Student: The target is an MmgE/PrpD family protein from Rhodospirillales.

Target sequence: MPSSHRKIMINRAPVLTLWAAVVAERLGLDRDEALTLGKALSGLTAQAKGVRLGIYEPTPETVSDQRKALQPGEEIHINLMGRSIPAVHTQDGLRAVRQGKPITPASVERYLDSKFGADLEEVRQALTGLAQSLPAADLARQAFRLYEAFRPEVKAGTAGWGAEGELDLVKLVRAAHPA

Starting minibinder: RLYVKDMSEDKLKDDVREIIEYLQEQEEYKDIIKKFTEKELVNKMIEYIRGNKNISFKEYLEQ

The two are predicted to dock like this:
Amino acid sequence: MPSSHRKIMINRAPVLTLWAAVVAERLGLDRDEALTLGKALSGLTAQAKGVRLGIYEPTPETVSDQRKALQPGEEIHINLMGRSIPAVHTQDGLRAVRQGKPITPASVERYLDSKFGADLEEVRQALTGLAQSLPAADLARQAFRLYEAFRPEVKAGTAGWGAEGELDLVKLVRAAHPA
Amino acid sequence: RLYVKDMSEDKLKDDVREIIEYLQEQEEYKDIIKKFTEKELVNKMIEYIRGNKNISFKEYLEQ
């Protein structure tokens, strides 16, 4: 279909969230679990950038925030795309944790709907195809590098600081089929 | 150094907008963030990164 020839104006965070969720699902998690992991992953990535640029002040001596909302021994860590993501088991499955609270899958779905709008399912299908194009072990190892190949970039020379990045579906398809 | 402050606008725009998405969900910033549009936040963050960091970014927004 010609949808792979169009460009979508969108920031990196929702794209990484969706890609990480697609990857997690391909690696064996159910959709709700995967959504929470994808959201947590994109948050950790942004946090690292904020520290690097001086936006966030590290508080390395304050470890109390990590222990505040959960029973001891129930928090686990899931490795996804090079990050160690804290998570807990709930009645409804695994949930990634942010600031001591389990992330709600419905809130992630609303976030993605709000950012992608009518384009969400088309992008999800394309990303699902990319994730299915690789053996699981290769996907697990290479998923972040694949994201870097298709992630939105602000078009060179765009005026104004409010510009969004451009997700090019042609680049996404090309990343799935390297020569 | 001045090299970091003169980073490509295009690269900086990508990073700043990603950071803002995450910042909107932080307890420390949730209420202050609501006082600004996304464009205003982008501009303020770039000003902060390129200026003297005498105060925290939260304090910068509270001015």
């Amino acid at each position: 279909m010609p949808s792979s020839h169009r460009k979508i104006m969108i920031n990196r965070a929702p794209v990484l969230t969706l890609w990480a969720a697609v990857v997690a699902e391909r690696l064996g998690l159910d959709r709700d679990e995967a959504l929470t992991l994808g959201k947590a992953l994109s948050g950790l990535t942004a946090q690292a950038k904020g520290v690097r640029l001086g936006i966030y002040e590290p508080t390395p001596e304050t470890v109390s925030d990590q222990r505040k909302a959960l029973q001891p021994g129930e928090e686990i860590h899931i490795n996804l795309m090079g990050r160690s993501i804290p998570a807990v088991h709930t009645q409804d499955g695994l949930r990634a944790v942010r600031q001591g609270k389990p992330i709600t899958p419905a809130s992630v779905e609303r976030y993605l709907d709000s950012k992608f709008g009518a384009d969400l399912e088309e992008v999800r299908q394309a990303l699902t195809g990319l994730a299915q194009s690789l053996p699981a072990a290769d996907l697990a190892r290479q998923a972040f590098r694949l994201y870097e190949a298709f992630r939105p970039e602000v078009k060179a020379g765009t005026a104004g600081w409010g510009a969004e990045g451009e997700l090019d579906l042609v680049k996404l398809v090309r990343a799935a089929h390297p020569a | 150094r001045l090299y970091v402050k003169d980073m490509s606008e295009d690269k900086l725009k990508d990073d700043v907008r990603e950071i803002i998405e995450y910042l909107q969900e932080q307890e420390e910033y949730k209420d202050i963030i609501k006082k600004f549009t996304e464009k205003e936040l982008v501009n303020k963050m770039i000003e902060y990164i390129r200026g003297n960091k005498n105060i925290s970014f939260k304090e910068y927004l509270e001015q």

Tutor: All the structures and outcomes here are computed, and none is measured.

Student: What does D10→I/E21→I/Y22→R do to the binder?

Tutor: The predicted effect is strongly negative. At the start, D10 hydrogen-bonds to the backbone of target G157, E21 bonds to target Y111 and K115, and Y22 lies against target G43, A46, Q47 and Y56. Isoleucine cannot make those polar bonds, and arginine trades a ring for a charge. The mutant has no reliable placement, so the blame cannot be divided.

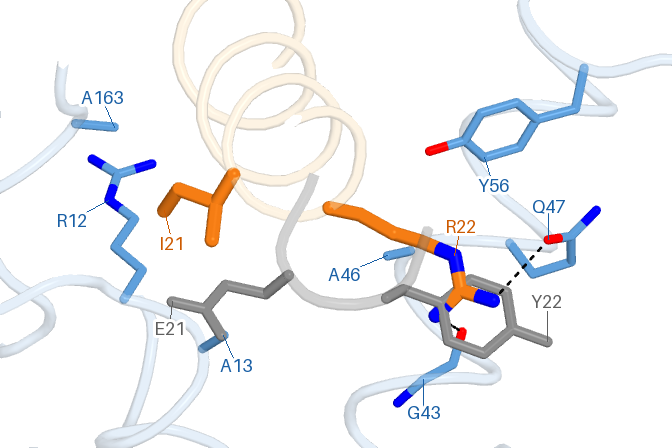
Y22→R and E21→I near target A13, G43, A46 and Y56, with old side chains gray, new ones orange and target residues blue. Dashes in these pictures mark polar contacts in a single prediction; the description keeps to bonds found in a majority of the models.

Student: What about L23→R/K39→M?

Tutor: It ranks far lower, and its position on the target is uncertain. Binder K39 has no steady contact, whereas L23 rests against target Y56. Putting a charge beside that ring is the likelier problem.

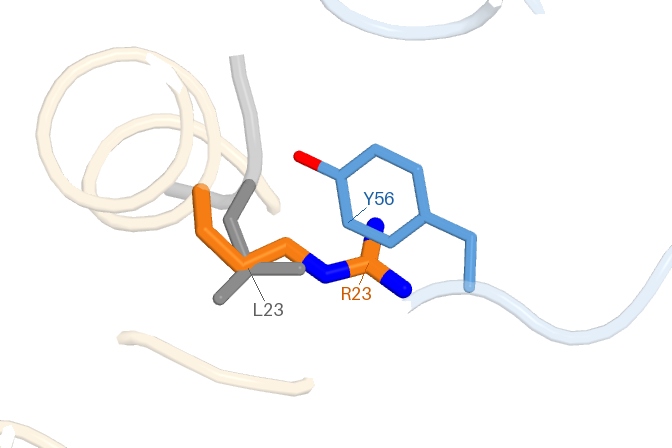
L23→R beside target Y56.

Student: And V16→F/E27→D?

Tutor: The modelled interface improves. V16 makes no lasting contact, but phenylalanine reaches target L53, I55 and W161, plausibly filling a hydrophobic gap. E27 only grazes the target, while D27 hydrogen-bonds through its backbone to target Q99. Either could contribute, and both enter the baseline, the design each new mutant is built on and compared with.

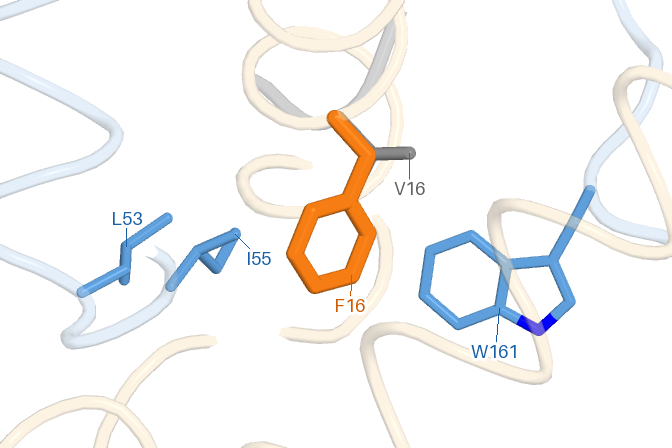
V16→F with target L53, I55 and W161.

Student: How does E21→D/D27→N/F57→Y fare?

Tutor: It scores far below the baseline, with no trustworthy pose. E21 reaches target Y111 and K115, and the shorter aspartate may fall short of them. The mutant also removes the charge at binder 27 and adds a hydroxyl to F57, which touches target I55, so the cause stays open.

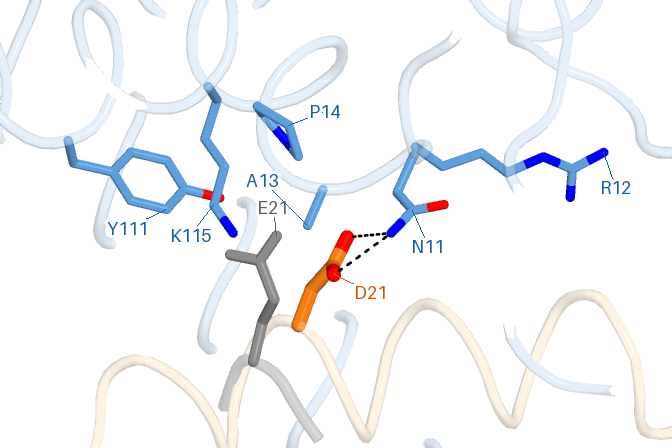
E21→D near target A13, Y111 and K115.

Student: What happens with R17→Y/Y22→F?

Tutor: This pair is predicted to be helpful and joins the baseline. Like the arginine, Y17 touches target N11 and hydrogen-bonds to the backbone of target G162, and it also lies against that glycine. F22 gives up a hydrogen bond to target Q47 but keeps all the tyrosine's packing, suggesting that the ring matters more than the hydroxyl.

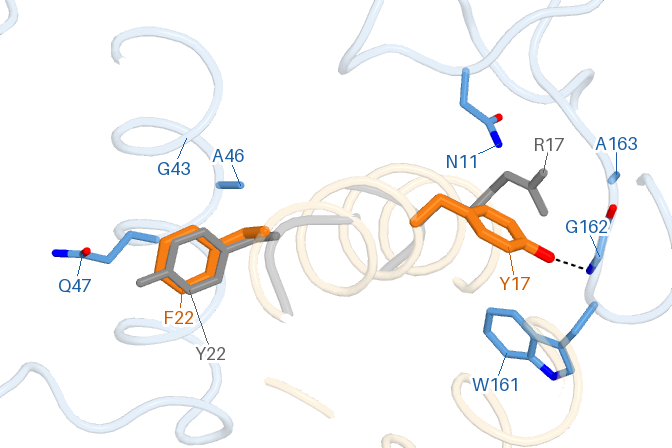
Y22→F and R17→Y with target N11, G43, A46, Q47 and G162.

Student: And K11→E/K53→I?

Tutor: It is predicted to be harmless, ranking about level, and the baseline stays. Binder 11 has no steady contact with either charge. Binder K53 just brushes target L53 and G54, and isoleucine makes no lasting contact, so little seems to be at stake.

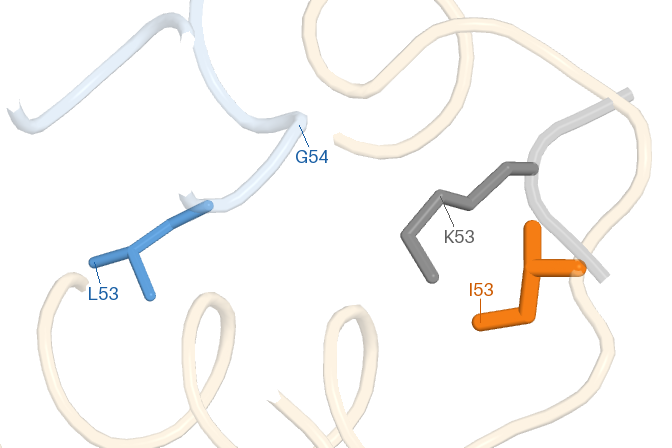
K53→I near target L53 and G54.

Student: What does D14→E/I49→V/K53→I give?

Tutor: It ranks higher, and all three changes are carried forward. E14 keeps the aspartate's salt bridge to target R12 and its hydrogen bond to the backbone of target V154. V49 still touches target I55, and I53 stays clear of the target. These contacts hardly explain the gain, though elsewhere binder D27 and E28 pick up salt bridges to target R67.

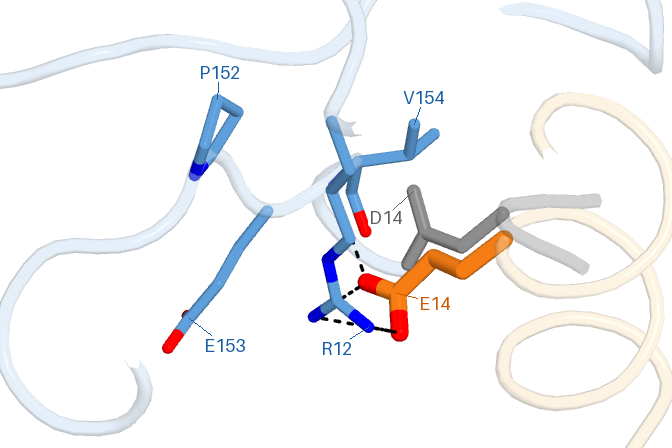
D14→E with target R12 and V154.

Student: How about Y17→V/E18→S?

Tutor: The modelled interface deteriorates sharply. Valine still touches target N11 but cannot make the tyrosine's hydrogen bonds to the backbone of target W161 and A163. Serine bonds to the backbone of target A13 but loses the glutamate's salt bridge to target K49. Both positions probably need a longer, polar-tipped side chain.

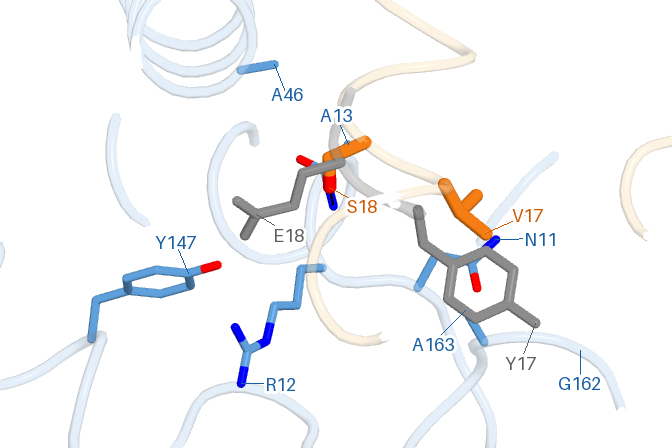
Y17→V and E18→S near target N11, R12, A13 and A163.

Student: What of L23→K/Q26→F/F57→L?

Tutor: This mutant ranks far lower and finds no dependable pose. Lysine puts a charge where L23 meets target Y56, phenylalanine cannot make Q26's hydrogen bond to target Q99, and leucine offers target I55 less surface than F57 does. Any of these could be responsible.

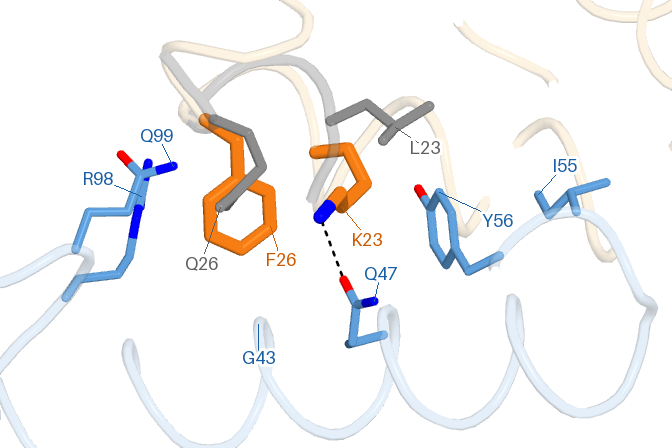
Q26→F and L23→K near target Y56, R98 and Q99.

Student: And E38→R/F57→Y?

Tutor: The predicted effect is negative. Binder 38 goes from no steady contact to grazing target N11, and Y57 touches target I55 just as phenylalanine does. Meanwhile binder Y17 loses its contact with N11 and its bond to the backbone of target W161. The arginine may disturb that region, but it is not tested alone.

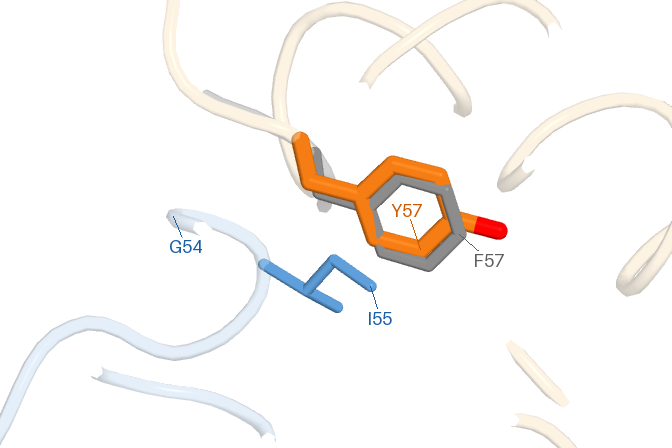
F57→Y beside target G54 and I55.

Student: Where does Q26→K/I46→K land?

Tutor: It scores well below the baseline, by a large margin. K26 leaves target Q99 for target Y56, and binder D27 and E28 lose their salt bridges to target R67. K46 still touches target W161, but brings a charge to a hydrophobic contact. Extra positive charge may suit neither place.

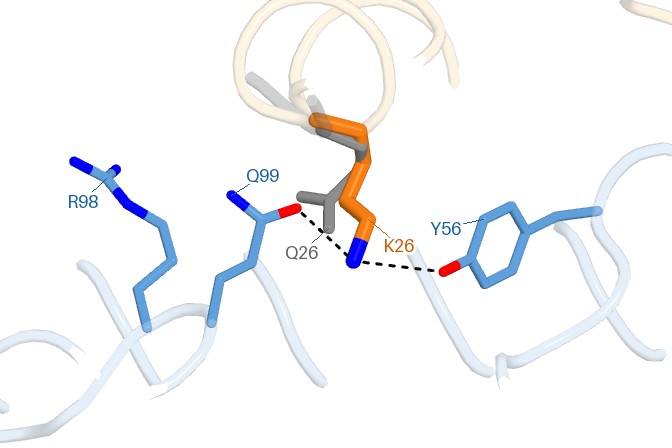
Q26→K with target Y56, R98 and Q99.

Student: What about Y17→F/L23→R/E28→K?

Tutor: It is predicted to be very harmful, and no pose is convincing. Phenylalanine lacks the hydroxyl Y17 can offer the target backbone, and lysine reverses the charge that pairs with target R67. Since L23→R also appears in an earlier poor mutant, this says little about the hydroxyl alone.

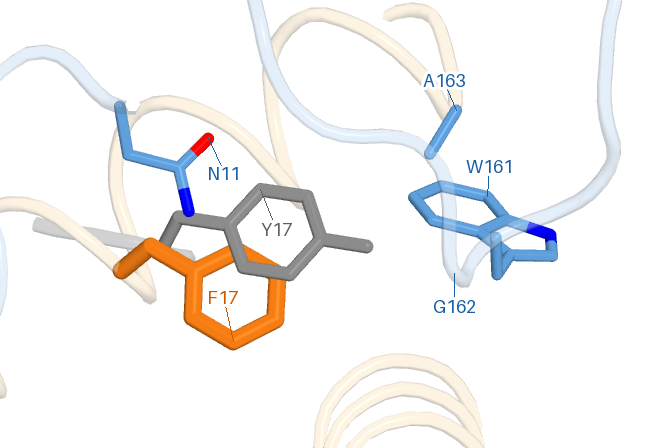
Y17→F, laid onto the baseline's pose, near target N11, W161 and A163.

Student: And D10→E/L23→E?

Tutor: The modelled interface deteriorates badly. Binder 10 goes from skimming target A156 to no steady contact. E23 still touches target Y56 and even hydrogen-bonds to it, but the binder shifts, and its E9 and K13 come off target W161. Together with the arginine and lysine mutants, this suggests that position 23 tolerates neither charge.

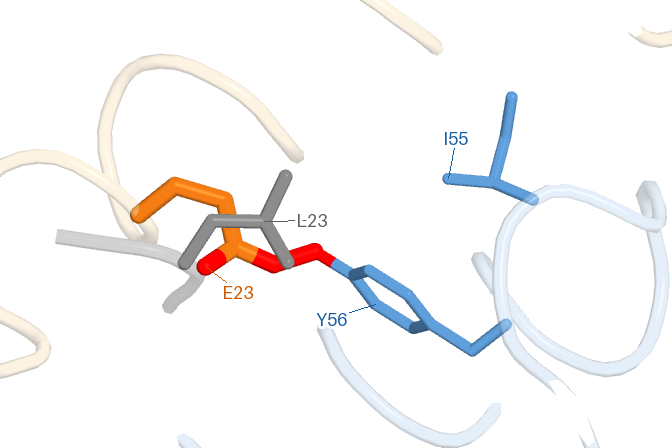
L23→E beside target I55 and Y56.

Student: How does F22→R/Q26→L compare?

Tutor: It ranks far lower. R22 keeps much of the ring's packing and hydrogen-bonds to target Q47 and the backbone of target G43, but it sits close to target R98, where the like charges probably repel. L26 touches target Y56 and Q99 without the glutamine's hydrogen bond, and the bridges to target R67 disappear. New hydrogen bonds need not make a better design.

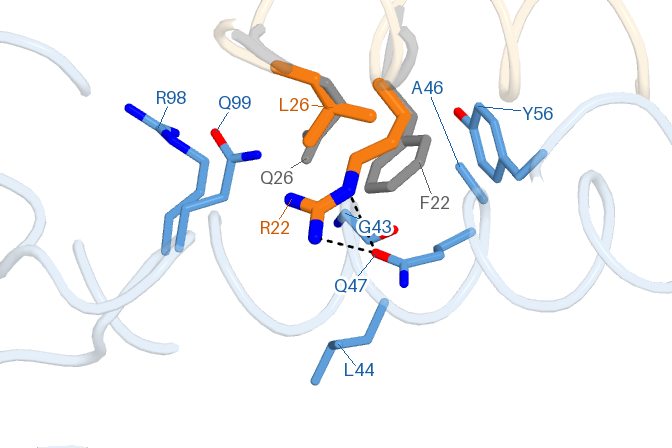
F22→R and Q26→L with target G43, Q47, Y56, R98 and Q99.

Student: What does E25→F/D27→S do?

Tutor: The predicted effect is large and negative. E25 forms salt bridges with target K39 and R98, whereas phenylalanine merely lies against them. S27 keeps the backbone bond to target Q99 but loses the bridge to target R67. This positively charged stretch of the target appears to prefer acidic partners.

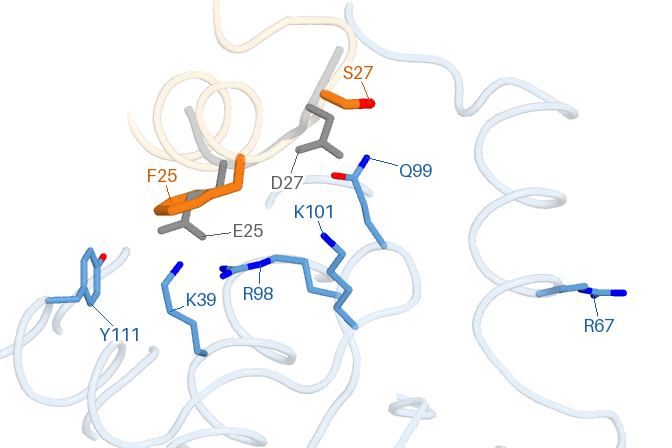
E25→F and D27→S with target K39, R67, R98 and Q99.

Student: And I19→W/Q26→L/E28→Y?

Tutor: The mutant scores far below the baseline and cannot be placed with confidence. I19 fits against target K49, G50 and I55, where tryptophan may be too bulky. The other changes remove Q26's hydrogen bond to target Q99 and E28's charge beside target R67, so crowding is only one candidate.

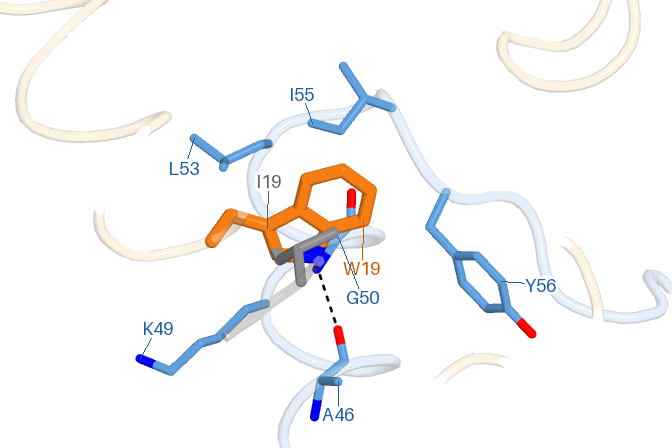
I19→W near target K49, G50 and I55.

Student: How about E18→I/E28→Q?

Tutor: It is predicted to be strongly harmful. I18 settles against target A13 and A46, giving up the glutamate's salt bridge to target K49. Q28 loses the bridge to target R67 and only brushes target Y56 and Q99. As with serine at 18, the new contact does not seem to repay the lost charge.

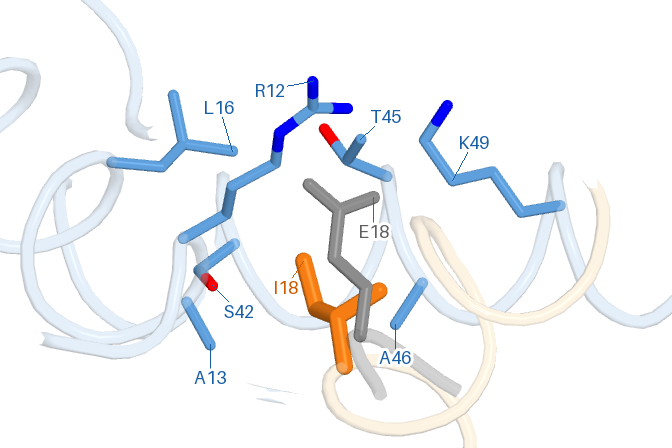
E18→I near target R12, A13, A46 and K49.

Student: Which design is best overall?

Tutor: The one carrying D14→E/V16→F/R17→Y/Y22→F/E27→D/I49→V/K53→I. It ranks far higher than the start, and its interface is predicted with confidence.

Final minibinder: RLYVKDMSEDKLKEDFYEIIEFLQEQDEYKDIIKKFTEKELVNKMIEYVRGNINISFKEYLEQ

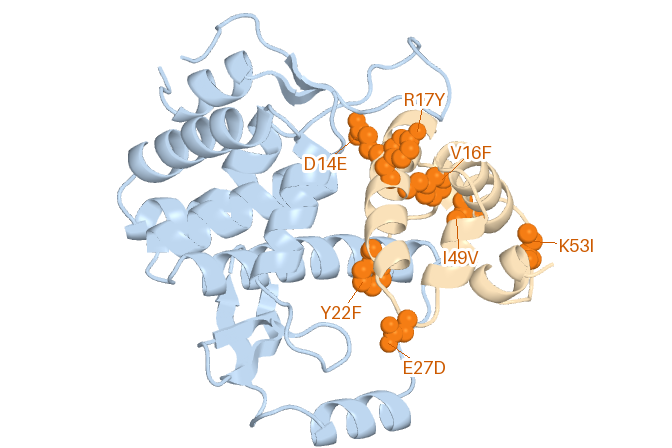
The final complex, with the target pale blue, the binder pale orange and side chains that differ from the start as orange spheres.

Student: So what does this target want from a binder?

Tutor: The predictions favor a first helix that combines hydrophobic packing with well-placed acids, though changes made together leave individual roles inferred. For packing, they favor F16 against target L53 and I55, a modestly sized I19 by target G50, an aromatic ring at 22 over target G43 and A46, and L23 on target Y56. Further along the binder, V42 and I46 cover target W161, while M45, V49 and F57 meet target I55.

The favored acids are binder E14 for target R12, E18 for target K49, E21 for target K115, E25 for target K39 and R98, and D27 and E28 for target R67. Binder Y17 and Q26 supply hydrogen bonds to the target's W161–A163 backbone and Q99, respectively.

The predictions argue against charges at binder 22, 23 or 46, a bulky ring at 19, small residues at 17 and 18, replacing Q26, shortening E21, and stripping away the acids that face the target's lysines and arginines.